# Fitting a three-helix minibinder to the tryptophan strands of protein H

## The target surface and the starting helices

The binder covers a patch of mostly hydrophobic strands on the target, where two tryptophans stand among small alanines and valines, with a proline-rich loop along one edge and a short stretch of helix along another. The target is glycine cleavage system protein H from Aldersonia, a member of the family that carries the lipoyl group between the enzymes of glycine breakdown. Structures and binding effects alike are computed here, not measured, and whether any design truly binds is unknown.

Target sequence: MTTLEIPSNRLYTATHTWLTHPVDPLAEAPLRIGVTPDAFDGLDIVAVNLPPVRSYVEAGAPCAVLWTSAWAAITVLAPISGVVTFTNAAPVIDPEIMVKDPFDAGWLFAVLPSPAHTTDELLTAAQYQLARDDAA

Starting binder, 81 residues: PSAEWWKKNKNFLKKFAKKLKKTPDKKKALKKLKRSIEAVIDATDGSPDFFGVDFGFLASLSDDELMDYFDKAADDDDDDQ

Computed backbone of the complex, before any changes:
Amino acid sequence: MTTLEIPSNRLYTATHTWLTHPVDPLAEAPLRIGVTPDAFDGLDIVAVNLPPVRSYVEAGAPCAVLWTSAWAAITVLAPISGVVTFTNAAPVIDPEIMVKDPFDAGWLFAVLPSPAHTTDELLTAAQYQLARDDAA
Amino acid sequence: PSAEWWKKNKNFLKKFAKKLKKTPDKKKALKKLKRSIEAVIDATDGSPDFFGVDFGFLASLSDDELMDYFDKAADDDDDDQ
Repeated sequence: MTTLEIPSNRLYTATHTWLTHPVDPLAEAPLRIGVTPDAFDGLDIVAVNLPPVRSYVEAGAPCAVLWTSAWAAITVLAPISGVVTFTNAAPVIDPEIMVKDPFDAGWLFAVLPSPAHTTDELLTAAQYQLARDDAA
Repeated sequence: PSAEWWKKNKNFLKKFAKKLKKTPDKKKALKKLKRSIEAVIDATDGSPDFFGVDFGFLASLSDDELMDYFDKAADDDDDDQ
């Protein structure tokens, strides 16, 4: 059994990214972004590349790279559009944190959502879990 | 490449240099890694240094040249700062 507990206080994509669920959609607070364990499919992560602070990421476009023990790169796709406000140095220094604590300490970067962003295509925890079960 | 280039790229190279030292078939592993670098360049629509690593330069190297960069990064012990 891997990660059966999919936190309910996040939104998800079908490509295994998560985004902290905004308490107030009009708030100007940055939202944290990370990946679920399904993103690296049980492999160890060797290196992580994060977007530059102050850069713009677009929903559905590459926003991070995970390098696995299989000598392969996994391109993380942004769940929303916005400006990168802060990056987490911890997974860059020690990627194992993403394996041990993917939903809290293993966050990758934070985004201040653009005014035009949408969460319409994002999944609740229940919807994501159903999508995971259907893909299995 | 300049000292500035090494500052930006050394961490990435060191991460894989350690794994390459432990790998029996380094040539095969290196080819896989190079193809993955090319895939990242393709996925980023030709903006290879967006993530702070000069993937375009690394992908332009021959296999022997790329291995030399990993060897150099492995020899750069952090004790020297």

In the starting model, binder helices 1 and 2 lay over target W67 and W71. From helix 1, F12, F16 and L20 supplied hydrophobic contacts, while K15 hydrogen-bonded to the backbone of target V92 and I93. From helix 2 came L33, I37 and V40, with S36 hydrogen-bonding to the backbone of W71. Binder loop residues F50 and F51 covered the stretch from N49 to P52 and the neighboring strand, and F55 on helix 3 touched W67. This design was the first reference.

## Helix 2 and the proline edge

The first mutant combined I37L+T44F, both on binder helix 2. It was superior to the reference by the score, and both edits were carried forward. L37 kept the contact with target W67 that I37 had made. At position 44, threonine had only grazed P62, whereas phenylalanine lay against P62, C63, V65 and T75. Binder F50 lost P51 and S55. The added hydrophobic surface at 44 probably helped, though the two edits were not separated.

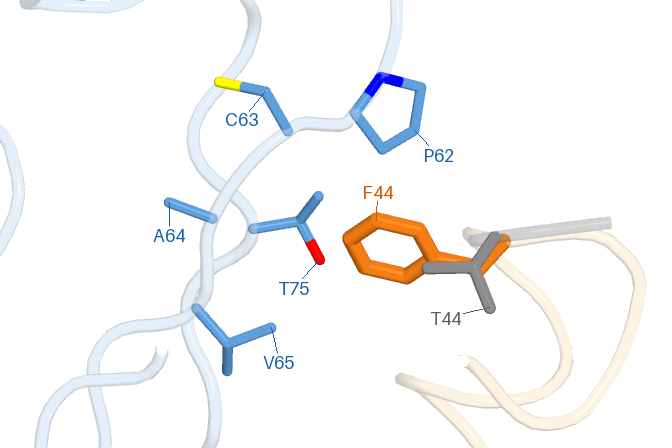
Close-up of T44F near target P62, C63, A64, V65 and T75, with the old side chain gray, the new one orange and the target's residues blue. In every panel, a dashed line is a polar contact in that particular model; only those that persist from model to model count as bonds in the text.

F50V+F51M came next, in the binder loop. This mutant was predicted to impair binding, so the reference stood. F50 had rested on target P52, which V50 only just reached. F51 had covered N49, L50, C63, A64 and V65; M51 kept N49, L50 and V65. Two smaller or non-aromatic side chains likely gave up useful hydrophobic contact, but the pair cannot be divided.

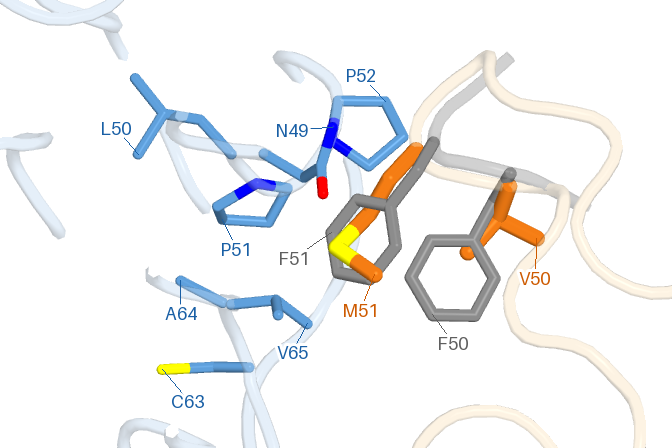
Close-up of F50V and F51M beside target N49, L50, P51, P52, C63, A64 and V65.

The next mutant carried F44W alone, exchanging one aromatic ring for a larger one on helix 2. Predicted affinity decreased, and F44 was retained. W44 touched the same target residues as F44 (P62, C63, V65 and T75), and binder F50 even regained P51 and S55. The contacts therefore do not explain the loss; the bulkier side chain may simply fit less well.

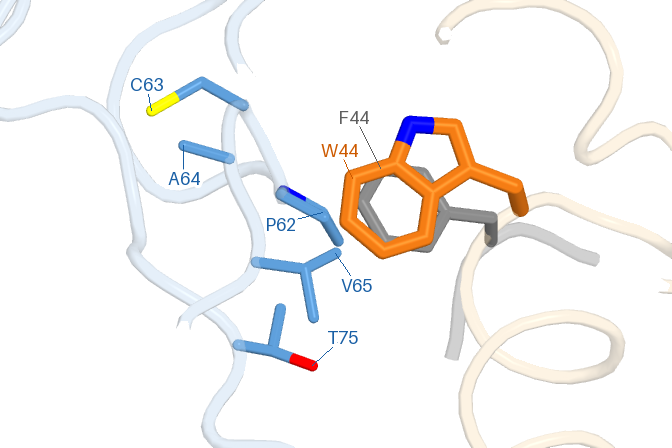
Close-up of F44W with target P62, C63, A64, V65 and T75.

## From W67 to the loop contacts

L37M+F55N changed helix 2 and helix 3 together, at two residues that both touched target W67. The mutant was inferior to the reference by the score and was set aside. M37 held on to W67, while N55 made only slight contact with it. Elsewhere, F12 lost A47, S36 lost W67 and F51 lost A64, though F50 gained C63. Replacing an aromatic ring with a polar amide beside tryptophan is a plausible cause, but L37M may have contributed.

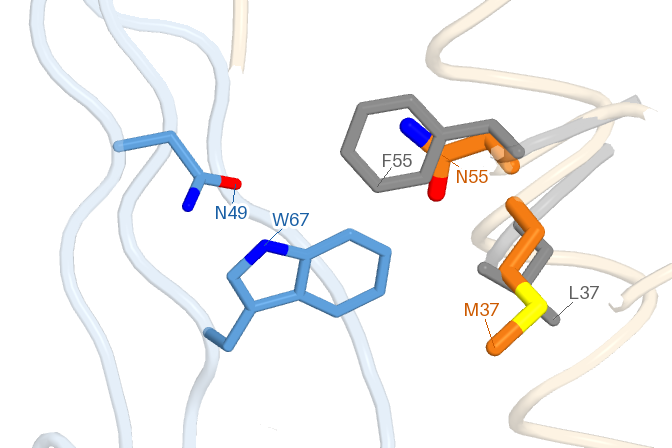
Close-up of L37M and F55N with target N49 and W67.

F44Y+F50W kept both binder positions aromatic. Computed binding nevertheless went down, and neither edit was adopted. Y44 preserved all four contacts of F44 and added hydrogen bonds to the backbone of target C63 and A64. W50 reached beyond P52 to P51, S55, V57 and C63, with a hydrogen bond to S55. More contacts did not bring a better prediction, and nothing in them shows why.

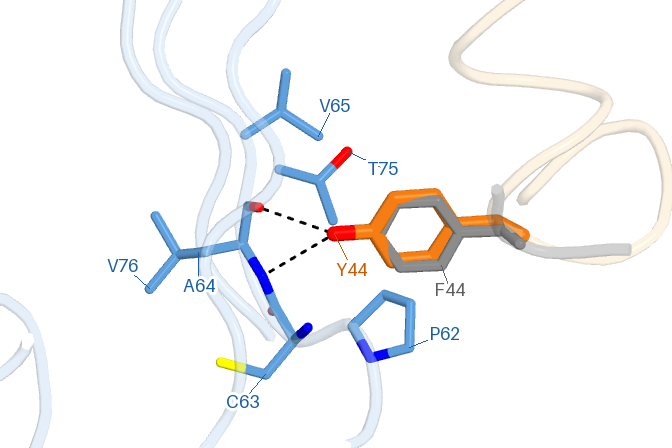
Close-up of F44Y with target P62, C63, A64, V65, T75 and V76.

F51W+F55Q altered the binder loop and helix 3. The mutant was computed to be strongly unfavorable, far below the reference, which was kept. W51 retained only N49 of the five target residues that F51 had covered, and Q55 lost its hold on W67. Losing hydrophobic contact at both places fits the large drop, although the share due to each edit is unknown.

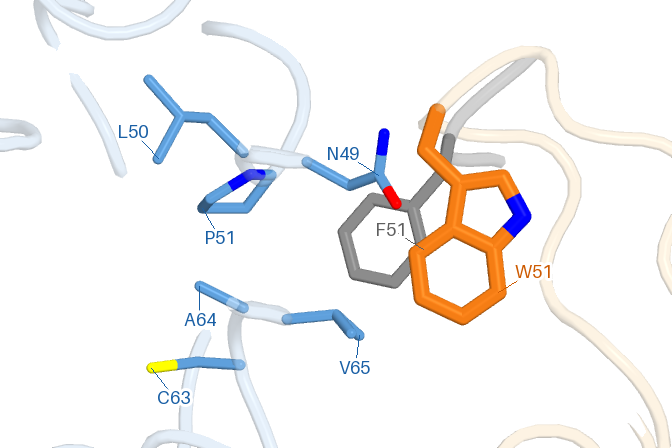
Close-up of F51W with target N49, L50, P51, C63, A64 and V65.

## Helix 1 and the polar rim

K19F+F55L placed a new aromatic residue on helix 1 and removed one from helix 3. This was predicted to impair binding, and the reference was unchanged. F19 touched target V46 and W71, as K19 had, and added S69; L55 still touched W67. Binder L33 also gained W71. The contact list offers no explanation. One possibility is that losing the lysine's charge or the aromatic ring at 55 mattered, but the mutant cannot say which.

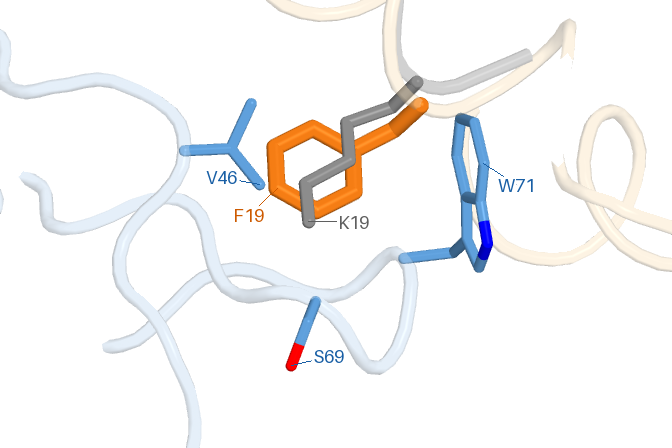
Close-up of K19F with target V46, S69 and W71.

F16M was tested by itself on helix 1. The score was essentially level with the reference, so the edit was not carried forward. F16 had touched target V46, A47, W67 and W71, and M16 kept all but A47. Small losses appeared nearby: F12 let go of A47, and K15 lost its hydrogen bond to the V92 backbone. F50 gained P51. Methionine is also large and hydrophobic, which may be why the change cost so little.

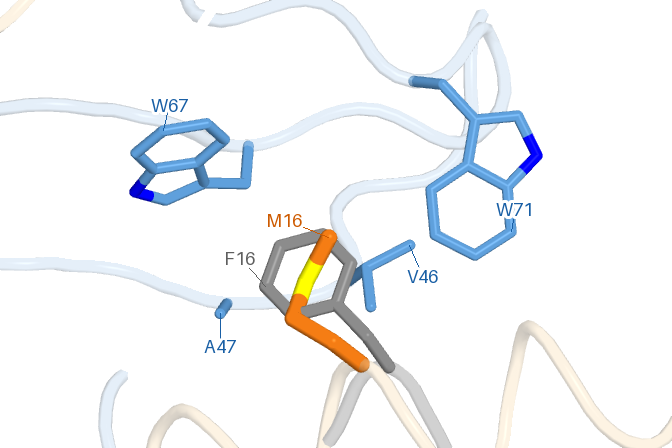
Close-up of F16M with target V46, A47, W67 and W71.

In F12E+F44L, a negative charge entered helix 1 and a smaller hydrophobic residue entered helix 2. By the score this mutant was far inferior, and the reference stayed in place. F12 had rested on target A47 and W67; E12 touched N49 instead. L44 kept P62 but lost C63, V65 and T75. Binder L33 gained W71, including a hydrogen bond between the two backbones, while K15 lost A47. A charge in place of an aromatic ring probably suits this hydrophobic patch poorly, but L44's lost contacts may matter as well.

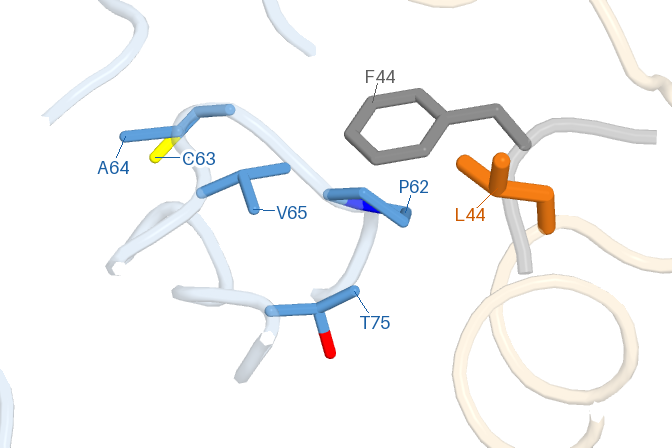
Close-up of F44L with target P62, C63, A64, V65 and T75.

K19Y+S36D touched the rims of helices 1 and 2. Predicted affinity decreased, and both original residues were kept. Y19 held target V46 and W71 and added S69. S36 had hydrogen-bonded to the backbone of W71; D36 bonded to the backbone of A73 instead, while touching W67, A72 and A73. K15 lost its bond to V92. The aspartate's charge may be unwelcome among these nonpolar neighbors, but K19Y could equally be involved.

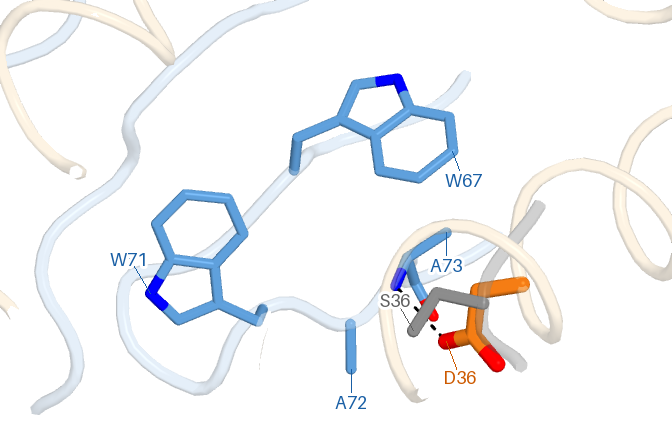
Close-up of S36D with target W67, W71, A72 and A73.

## Helix 2 over the two tryptophans

L33F was a single edit in the middle of helix 2. It was predicted to improve binding, and the mutant became the new reference. L33 had touched target W67 alone, whereas F33 reached both W67 and W71. Binder T23 lost its contact with W71. An aromatic side chain spanning two tryptophans is a reasonable explanation for the gain, and here no second edit clouds the comparison.

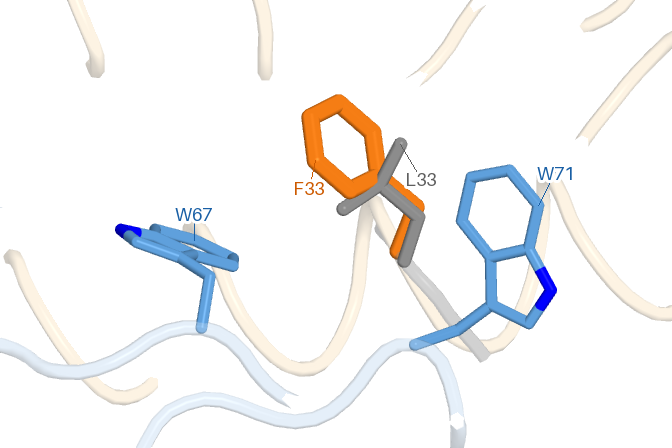
Close-up of L33F with target W67 and W71.

F55E, again a single edit, put an acid on helix 3 where phenylalanine had met target W67. The mutant was computed to be unfavorable, and F55 stayed. E55 settled on no part of the target. Exchanging a hydrophobic ring for a charged side chain likely removed a useful partner for the tryptophan.

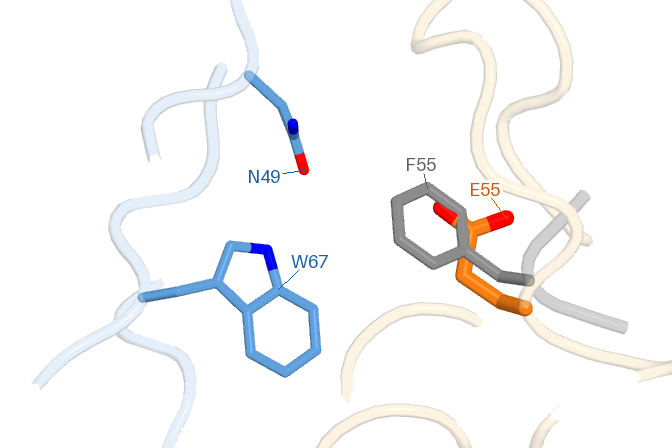
Close-up of F55E with target N49 and W67.

F16M+P48Q paired the helix 1 methionine with a change in the binder loop. This combination was inferior to the reference by the score and was not kept. M16 again gave up A47 while holding V46, W67 and W71, and position 48 had no lasting target contact before or after. K15 lost its bond to V92, although T23 gained a hydrogen bond to W71 and F51 gained C63. The contacts do not settle which edit, if either alone, lowered the prediction.

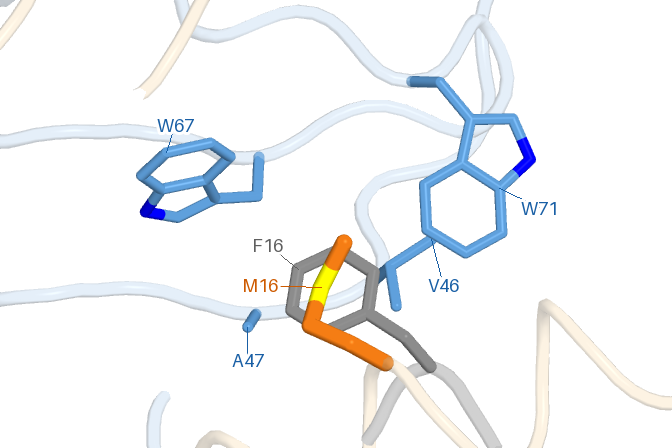
Close-up of F16M, from the mutant with P48Q, near target V46, A47, W67 and W71.

S36A+P48Q removed the hydroxyl from helix 2 and repeated the loop edit. The result was about equal to the reference, which was retained. S36 had hydrogen-bonded to the backbone of target W71 and A73; A36 could not, and it kept contact with W67 and A72 but not A73. Q48 again met nothing. F44 gained A64 and F50 gained P51. Alanine's small, nonpolar side chain seems tolerable here, perhaps helped by those gains.

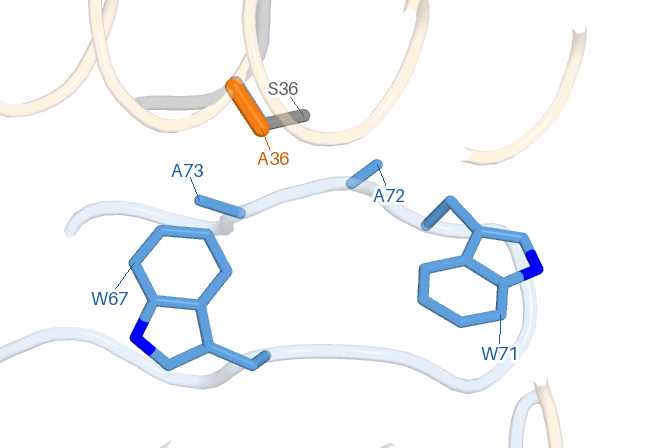
Close-up of S36A with target W67, W71, A72 and A73.

## The helix edges and the loop

K32E reversed a charge at the edge of helix 2. Computed binding was practically unchanged, so K32 remained. The lysine had brushed target A70 and W71, and the glutamate only brushed W71. With so little contact on either side of the edit, even a reversed charge would be expected to matter little.

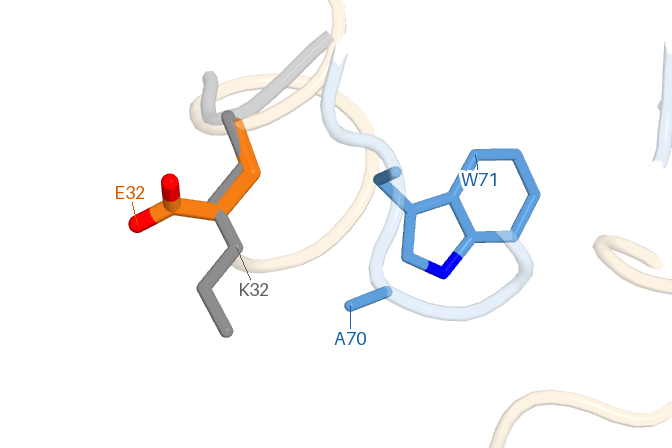
Close-up of K32E with target A70 and W71.

K8N+F16M joined a helix 1 position away from the target to the methionine edit. The mutant was predicted to impair binding, and the reference held. Neither K8 nor N8 had a settled target contact. M16 lost A47 as before, while T23 gained a hydrogen bond to W71, F50 gained P51 and F51 gained C63. These contacts do not account for the decline.

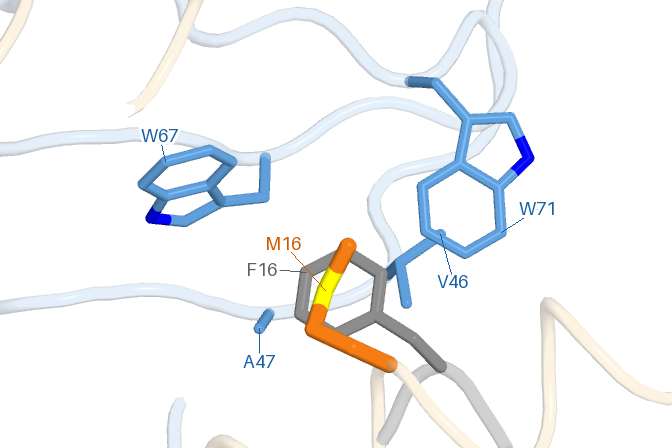
Close-up of F16M, from the mutant with K8N, near target V46, A47, W67 and W71.

L37Y+F51P changed helix 2 and the binder loop. By the score it was inferior, and neither edit was accepted. Y37 still touched target W67. P51, however, exchanged F51's contacts with N49, L50, A64 and V65 for P52 alone. F50 shifted from P52 to N49 and L50, and S36 lost its bond to A73. Losing the broad aromatic surface at 51 is a likely contributor, though L37Y was not tested apart from it.

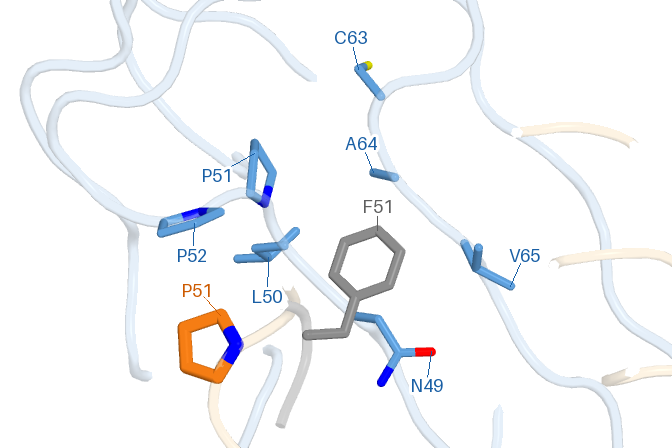
Close-up of F51P with target N49, L50, P51, P52, C63, A64 and V65.

## The assembled interface

The best design overall was the L33F mutant, which also carried I37L and T44F. It was far superior to the starting design by the score, and its modelled interface was confident.

Best design: PSAEWWKKNKNFLKKFAKKLKKTPDKKKALKKFKRSLEAVIDAFDGSPDFFGVDFGFLASLSDDELMDYFDKAADDDDDDQ

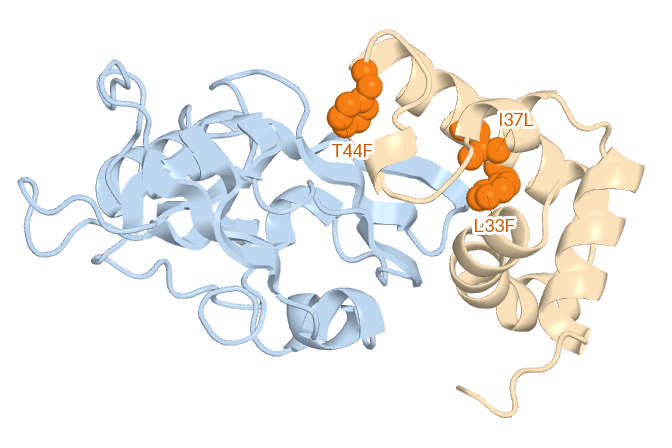
The whole final complex, with the target pale blue, the binder pale orange and the side chains that differ from the start shown as orange spheres.

## What this target wants from a binder

The predictions favor a broad hydrophobic face centered on target W67 and W71. Binder position 33 gave the clearest lesson: phenylalanine, which touched both tryptophans, outperformed leucine in a single-edit comparison. Position 44 also favors phenylalanine, against P62, C63 and V65. Tryptophan alone was worse there, and tyrosine and leucine appeared only in poorer pairs.

Position 55 is best kept as phenylalanine against W67. Glutamate alone lowered the prediction; asparagine, glutamine and leucine did so only alongside other edits. In the loop, F51 covers N49, L50, A64 and V65, and every mutant that replaced it fared worse, but always with a second change. The same doubt applies to F50 beside P52, to F12 beside A47 and W67, and to K19 near V46, S69 and W71. Leucine at 37 suits W67 well enough to keep, though its own effect was never isolated.

Some positions look more forgiving. Methionine at 16 was neutral alone but not in either pair, so phenylalanine is the safer choice. Serine at 36 can bond to the target's backbone, yet alanine was tolerated in its one test; aspartate came only in a poorer pair. Position 32, at the edge, accepted either charge. K15, which bonds to the backbone of V92 and I93, was never varied, so its value remains open.

What to avoid, on these predictions, is placing acidic or polar side chains against W67, and assuming that a larger ring or a longer list of contacts must mean tighter binding.